# Reading the interface of a minibinder against a PD(D/E)XK endonuclease domain

Our target was a PD(D/E)XK endonuclease domain-containing protein from Pseudomonadota: MDVKSAQATGNAALHYAAWQLSRKGWNVMTTARNAKGSDLFCVNSDESIKFGVQSKGVSKRGPVGLGSDLNNLRSEWWIVTINAKKDDPVCFILKLEEVKGLCFHSDPAKSKTGVQSYWLQPNQYDQPKFREAWHRLNPENLLPSG

We began with this 70-residue minibinder: QDFNFNMNFNFDFNFMDALADKILDIKKQHSSFEDYERAAARLLEQVEEYLDEDAYRFFKRIYNRAWRRQ

Structure prediction before any mutation:
């Protein structure tokens, strides 16, 4: 596999999430492939609710990368899509605080390579409360209270 | 020797650390770049469907660093 195959999987996941959000009534704007921040920006019809989405996709149930510094994570919502290139993708919908609270950090003190990173693994994101939890993005659940 | 992750279980281990350790073991087991490259390519074939873009880039980073550091 080269990076183009992994990029194609990520693109499939991104467009699947965008399709799901669009059919649920959101105005969805995609960003450029290499843009920092959210991959998707969503707005309802009267623009009273706005949120960003970070999309992560894999062909099979596997870990997704969060980078080396959690303070760089900006998107309020995260959608992890497994089976991204199959007929039946599965999405897990998480808040940023859940991603940060659940993630795994490669131990830099024990890293033989000198490289550290943060990962969100299947045992962390593959939970019933996140699985296909599109209802978390219903407008009544997104109304600001702080 | 076949590299064997149990990819159908709950990921109750640190997958990316295990992958990095396996790359380092492959480097230790092979004295030529050609043998190292071939073994690493086999490992990649076994795991590639479980790697998002960031995990793939991490694999390549470790692969390159392991050869240079030893």
């Amino acid at each position: 596999m080269d990076v183009k195959s992994a990029q194609a999987t990520g693109n499939a996941a991104l467009h699947y999430a965008a399709w799901q959000l669009s059919r649920k009534g959101w105005n969805v704007m995609t960003t450029a492939r290499n843009a920092k921040g959210s991959d998707l920006f969503c707005v309802n019809s009267d623009e009273s609710i706005k949120f960003g989405v970070q999309s992560k996709g894999v062909s099979k149930r596997g870990p997704v990368g969060l980078g080396s510094d959690l303070n760089n994570l900006r998107s309020e919502w995260w959608i992890v899509t497994i089976n991204a290139k199959k007929d039946d993708p599965v999405c897990f919908i998480l808040k940023l605080e859940e991603v940060k609270g659940l993630c795994f950090h490669s131990d830099p003190a024990k890293s033989k390579t000198g490289v550290q990173s943060y990962w969100l693994q299947p045992n962390q994101y593959d939970q019933p409360k996140f699985r296909e939890a599109w209802h978390r993005l219903n407008p009544e659940n997104l109304l600001p209270s702080g | 020797q076949d590299f064997n992750f149990n990819m159908n279980f709950n990921f109750d281990f640190n997958f990316m650390d295990a992958l990095a350790d396996k790359i380092l073991d492959i480097k230790k087991q092979h004295s030529s770049f050609e043998d190292y490259e071939r073994a690493a390519a086999r490992l990649l074939e076994q795991v590639e469907e479980y790697l998002d873009e960031d995990a793939y880039r991490f694999f390549k980073r470790i692969y390159n660093r392991a050869w240079r550091r030893q």

The site spanned the target's N-terminus, the strands and loop from Lys56 to Gly67, and the stretch from Phe104 to Asn123, including Val115 and Trp119. All structures here were modeled, so every effect on binding is a prediction rather than a measurement. Each step altered the incumbent, the best binder so far.

## Step 1: Asp12Gly

Asp12, in the binder's opening loop, only grazed target Asn123. Its replacement ranked worse. Glycine made no steady contact, and neighboring Phe11 lost its packing on target Pro122 and its hydrogen bond to Asn123, perhaps because the loop became more flexible.

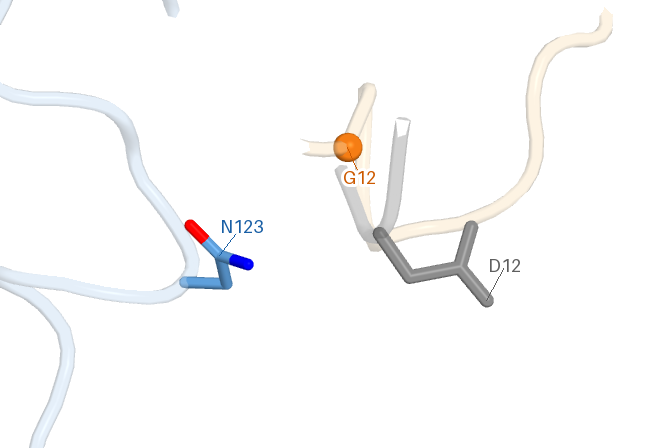
Asp12Gly near target Asn123, with the old side chain gray, the new one orange and target residues blue. Dashes in these pictures mark polar contacts in a single prediction; the text follows the consensus of the predictions, so the two can differ.

## Step 2: Ala55Gly

Ala55, in the binder's third helix, rested against target Trp119. Removing its methyl group was computed to be favorable, and this design became the incumbent. Glycine only brushed the ring, but binder Asp52 gained a salt bridge to target Lys56. The smaller residue may have let that region settle better.

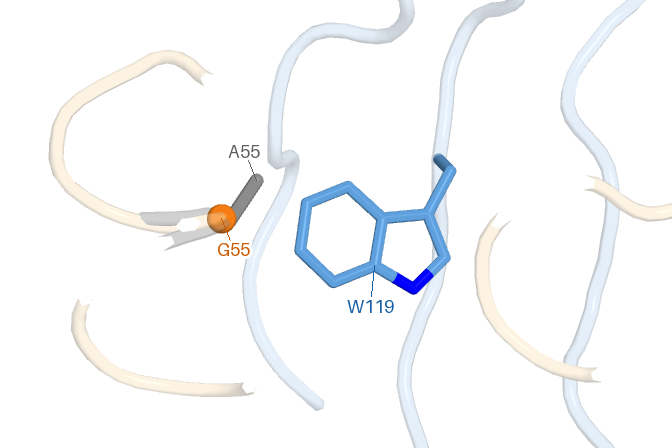
Ala55Gly beside target Trp119.

## Step 3: Tyr50Arg

In the second helix, Tyr50 lay against target Lys60. Arginine here was predicted to be deleterious. It kept that packing and hydrogen-bonded to the backbone of target Arg61, but brought a positive charge close to Lys60. Repulsion, along with contacts lost by binder Phe11, may have outweighed the gains.

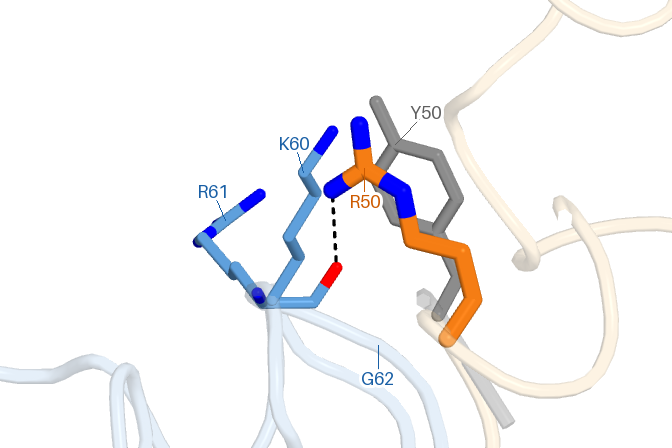
Tyr50Arg with target Lys60, Arg61 and Gly62.

## Step 4: Asn14Gly/Met16Glu/Glu48Asp/Tyr56Leu

Asn14 had skimmed target Phe104 and Gln121, Met16 covered Pro63 and Trp119, Glu48 met Met1, and Tyr56 spanned Met1 through Val3. The combination ranked worse. Glu16 hydrogen-bonded to target Ser106, Ser117 and Trp119 but left Pro63, while Asp48 and Leu56 both left Met1. Lost nonpolar packing could be responsible, though no substitution was isolated.

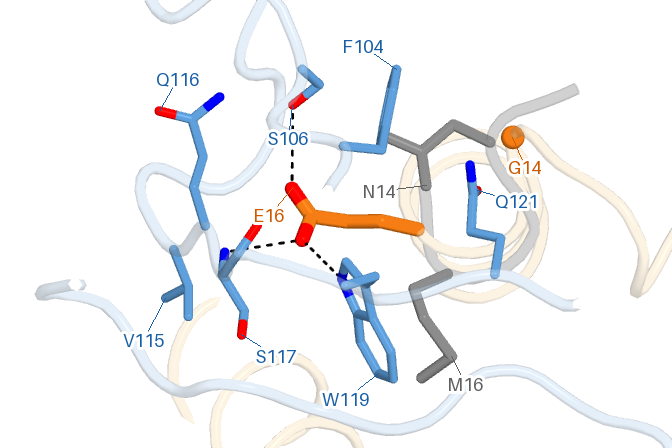
Met16Glu and Asn14Gly with target Phe104, Ser106, Ser117, Trp119 and Gln121.

## Step 5: Asp12Gln/Glu49Arg/Arg65Tyr/Arg69Glu

Asp12 lightly touched target Asn123, and Glu49 paired backbones with Lys60. Arg65 and Arg69 hydrogen-bonded to the backbones of target Thr113 and Lys112, respectively. This set was computed to be unfavorable. Arg49 put like charges together at target Lys60, Glu69 had no stable partner, and binder Asp52 lost its salt bridge. Any of these might have contributed.

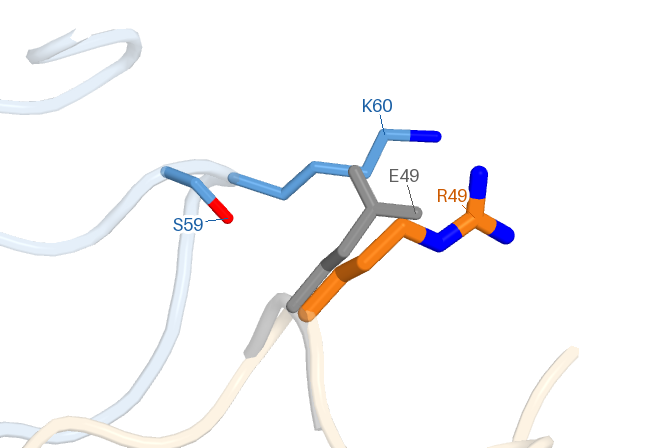
Glu49Arg beside target Ser59 and Lys60.

## Step 6: Asp17Leu/Asp52Tyr/Asp54Met/Phe58Tyr

Asp17 hydrogen-bonded to target Ser106, Asp52 and Asp54 both formed salt bridges with Lys56, and Phe58 sat on Val115 and Trp119. The variant ranked far worse and could not be placed reliably. Removing both acidic partners of target Lys56 is a plausible cause.

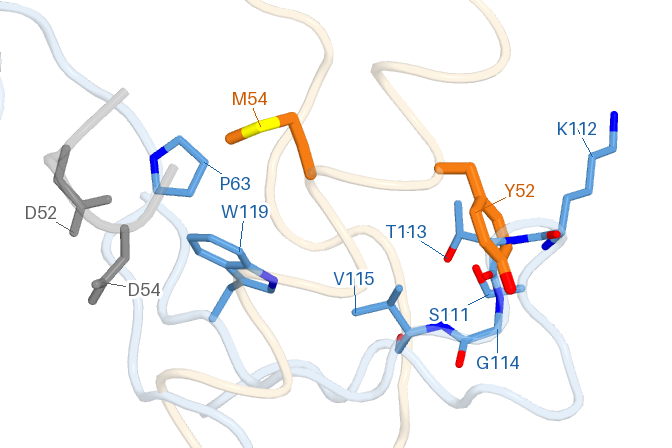
Asp52Tyr and Asp54Met, overlaid on the incumbent's pose near target Pro63, Val115 and Trp119.

## Step 7: Phe15Leu/Asp17Glu/Asp21Asn/Glu49Ser

Phe15 contacted target Pro63 and Gln121, Asp17 reached Ser106, and Glu49 met Lys60, while Asp21 had no steady partner. Together, the substitutions were predicted to be severely damaging. Leu15 lost the backbone hydrogen bond to target Gln121, and binder Phe11 left target residues 61 to 63. Much else persisted, so the contacts only partly explain the drop.

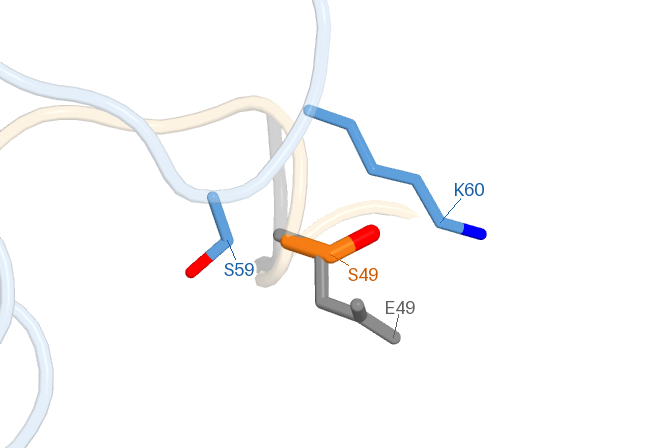
Glu49Ser with target Ser59 and Lys60.

## Step 8: Glu48Ile/Glu49Asp/Tyr50Arg/Tyr56Val

Glu48 leaned on target Met1, Glu49 and Tyr50 on Lys60, and Tyr56 on Met1 through Val3. This group was predicted to be advantageous, and all four substitutions were carried forward.

Asp49 paired backbones with both target Ser59 and Lys60, and Arg50 hydrogen-bonded to the backbone of target Arg61, now without the close like charge of step 3. Ile48 made only glancing contacts, and Val56 kept target Val3. Binder Asp12 also gained a salt bridge to target Arg61 and a backbone bond to Asn123. This polar network may explain the gain, but no single substitution can claim it.

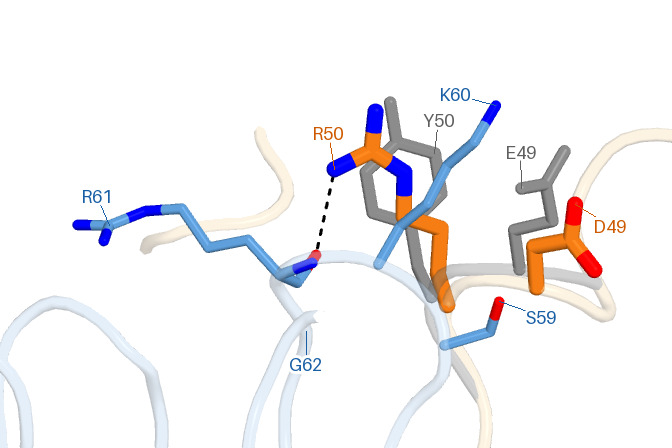
Tyr50Arg and Glu49Asp along target Ser59, Lys60, Arg61 and Gly62.

## Step 9: Phe13Ser/Asp54Leu/Tyr63Trp/Arg65Thr

Phe13 lay on target Asn123, Tyr63 on Met1 and Arg65 on Val115, while Asp54 engaged Lys56, Gly65 and Trp119. The new design ranked far worse. Its pose shifted, Leu54 kept only target Gly65, and binder Asp12 lost its partners. The missing charge at position 54 is one suspect among several.

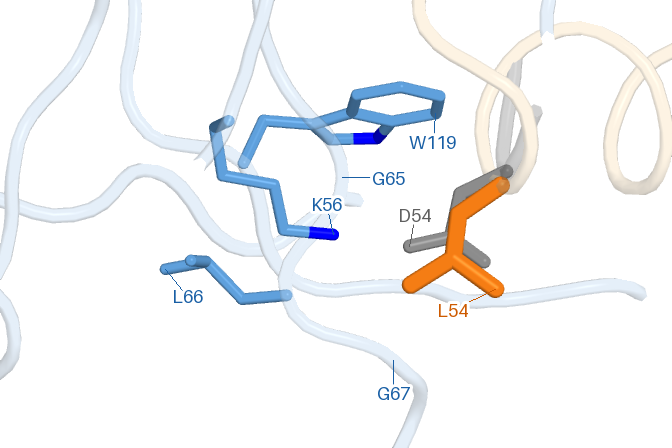
Asp54Leu with target Lys56, Gly65 and Trp119.

## Step 10: Arg50Met/Asp52Lys/Arg61His/Arg65Leu

Arg50 contacted target Lys60 and Arg61, and Asp52 paired with Lys56. Binder Arg61 and Arg65 both lay against target Val115. Changing all four was computed to be highly unfavorable, leaving no trustworthy pose. A lysine facing target Lys56 would likely be repelled, though the other substitutions could also matter.

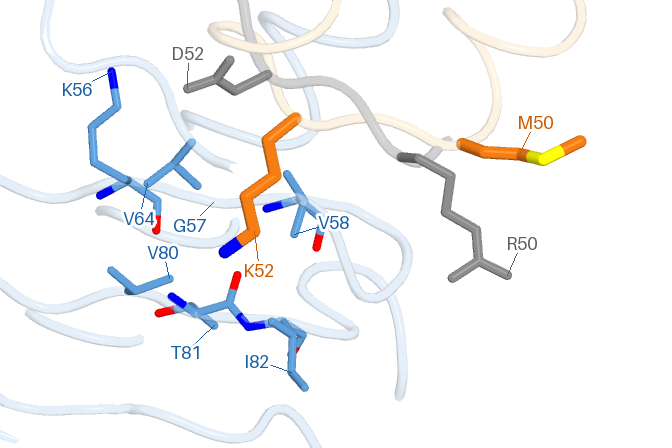
Asp52Lys and Arg50Met, overlaid on the incumbent's pose near target Lys56, Val58 and Val64.

## Step 11: Phe59Lys

Phe59, in the third helix, nestled against target Met1. Lysine was predicted to be strongly deleterious, and the model found no convincing placement. A charge probably suits this nonpolar contact poorly, and might also disturb the binder's own packing.

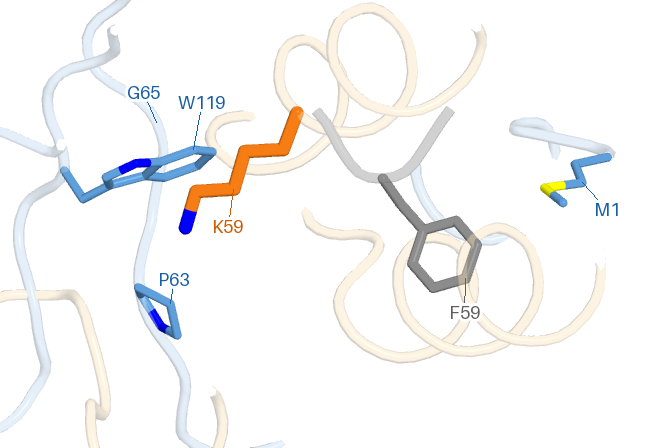
Phe59Lys, overlaid on the incumbent's pose with target Met1, Pro63, Gly65 and Trp119.

## Step 12: Phe58Met

Next door, Phe58 covered target Val115, Ser117 and Trp119. With methionine, the design ranked worse. It kept the latter two and reached target Gly67, but gave up Val115. A broad, rigid ring may fill this surface better than a flexible chain.

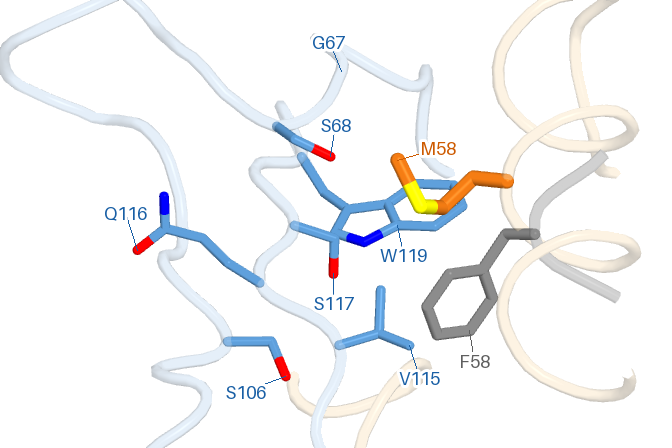
Phe58Met among target Gly67, Val115, Ser117 and Trp119.

## Step 13: Asp52His

From the loop before the third helix, Asp52 paired with target Lys56, touched Val64 and hydrogen-bonded to the Gly65 backbone. Histidine was predicted to be very damaging, and no dependable pose emerged. Bulkier and without the negative charge, it presumably could not reproduce that arrangement.

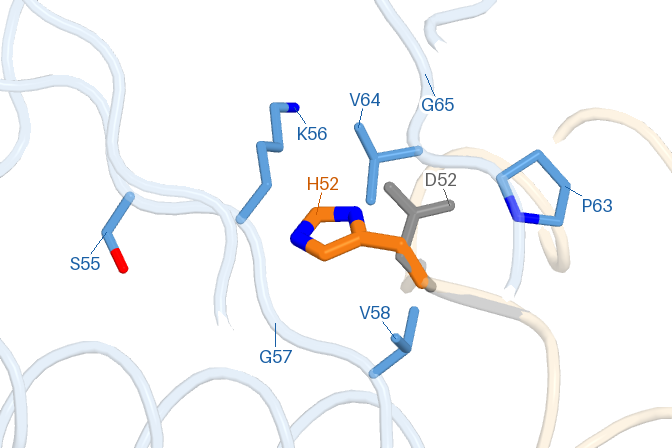
Asp52His with target Lys56, Val64 and Gly65.

## Step 14: Phe13Ile

Phe13, in the opening loop, rested on target Asn123. The substitution was predicted to be neutral, and the incumbent stayed. Isoleucine made the same contact, suggesting that it did not require a ring.

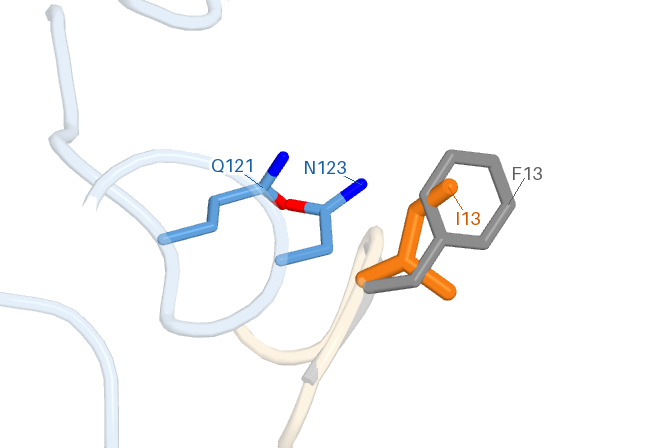
Phe13Ile near target Gln121 and Asn123.

## Step 15: Phe59Leu

Here again was the binder ring that lay against target Met1. Leucine was computed to be unfavorable. It made no lasting target contact, and binder Leu24 left target Thr113. Nonpolar character alone seemed insufficient, so size or shape probably mattered too.

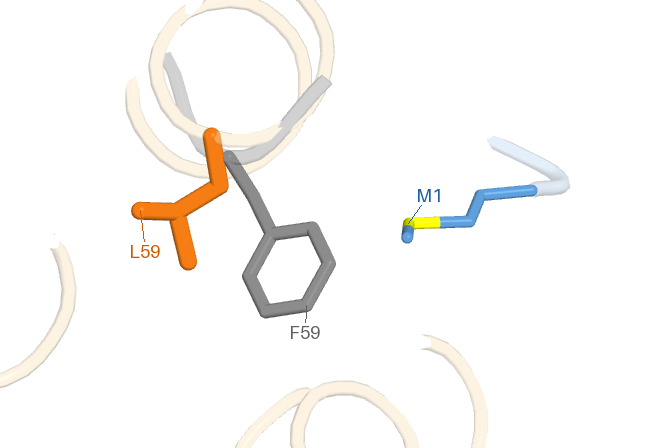
Phe59Leu beside target Met1.

## Step 16: Leu51Pro

Leu51, in the loop just before binder Asp52, only skimmed target Ala6 and Val58. Proline ranked far worse. The pose moved, and binder Asp12 lost target Arg61, Pro122 and Asn123, although Asn10 picked up contacts nearby. Proline's constrained backbone may have distorted the turn between the helices.

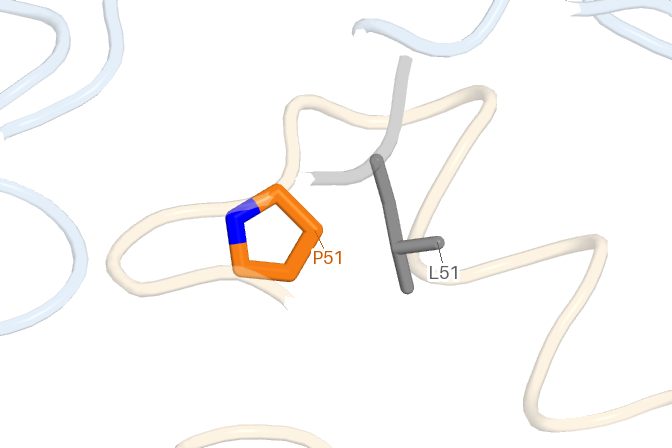
Leu51Pro, with the earlier binder overlaid on the variant's pose and no target residue close enough to draw.

## Step 17: Met16Ala/Phe58Gln/Lys60Phe/Arg69Leu

Met16 and Phe58 shared target Trp119, binder Lys60 hydrogen-bonded to the backbone of target Met1, and Arg69 had no steady partner. This combination was predicted to be severely deleterious and gave no credible pose. Stripping two nonpolar side chains from target Trp119 offers one explanation.

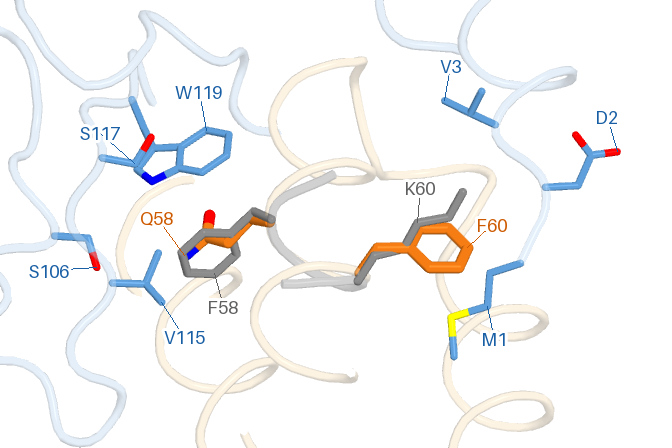
Lys60Phe and Phe58Gln, overlaid on the incumbent's pose near target Met1, Val115 and Trp119.

## Step 18: Asp52Glu

Asp52 still engaged target Lys56, Val64 and Gly65. Lengthening it by one carbon ranked worse. Glutamate retained Val64 and the Gly65 hydrogen bond and added target Val58, but lost the salt bridge. Apparently the charge also needed precise placement.

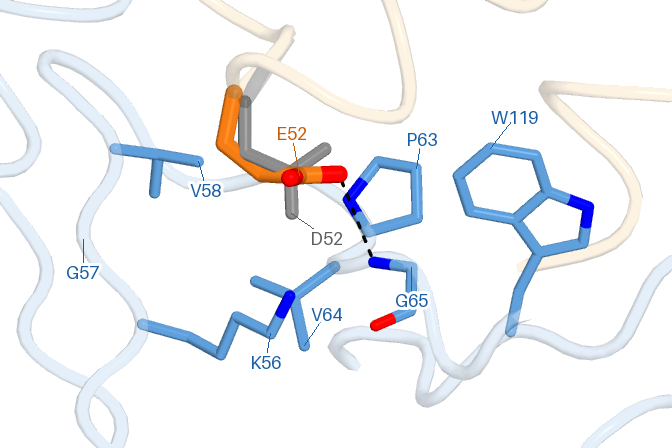
Asp52Glu with target Lys56, Val58, Val64 and Gly65.

## Step 19: Phe13Tyr

This substitution added a hydroxyl to the ring resting on target Asn123. It was predicted to be tolerated, with no clear gain, so the incumbent remained. Tyrosine only grazed target Gln121 and Asn123, suggesting that this packing contributed little.

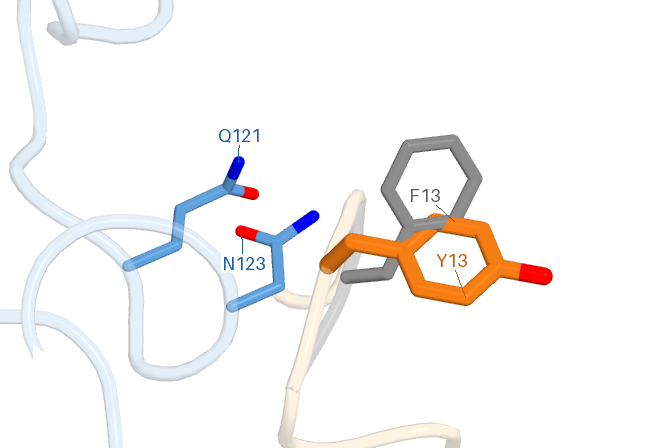
Phe13Tyr beside target Gln121 and Asn123.

## What this target wants

The best design came from step 8 and carried Glu48Ile/Glu49Asp/Tyr50Arg/Ala55Gly/Tyr56Val. It ranked better than the start, with a confidently predicted interface: QDFNFNMNFNFDFNFMDALADKILDIKKQHSSFEDYERAAARLLEQVIDRLDEDGVRFFKRIYNRAWRRQ

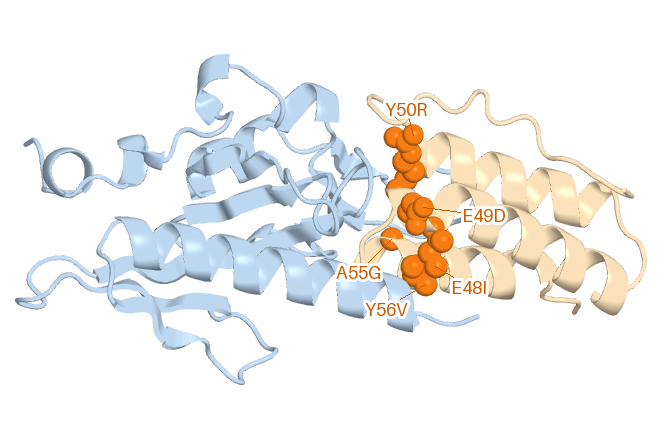
The final complex, with the target pale blue, the binder pale orange and side chains differing from the start as orange spheres.

The predictions favored acidic partners for target Lys56, above all a short aspartate at binder position 52. Asp54 shared that role, though it was only changed in groups. They also favored phenylalanine at 58, over target Val115 and Trp119, and at 59, against target Met1. Binder Met16 added nonpolar cover for Trp119, and glycine was preferred to alanine at 55.

Along the target's Ser59 to Arg61 loop, the best model used backbone hydrogen bonds from binder Asp49 and Arg50 and a salt bridge from Asp12. Arg50 was favored only in combination, while position 13 accepted isoleucine or tyrosine.

The predictions argued against crowding target Lys60 with positive charge, placing proline at binder position 51 or glycine at 12, and giving up the aspartate at 52 or the rings at 58 and 59.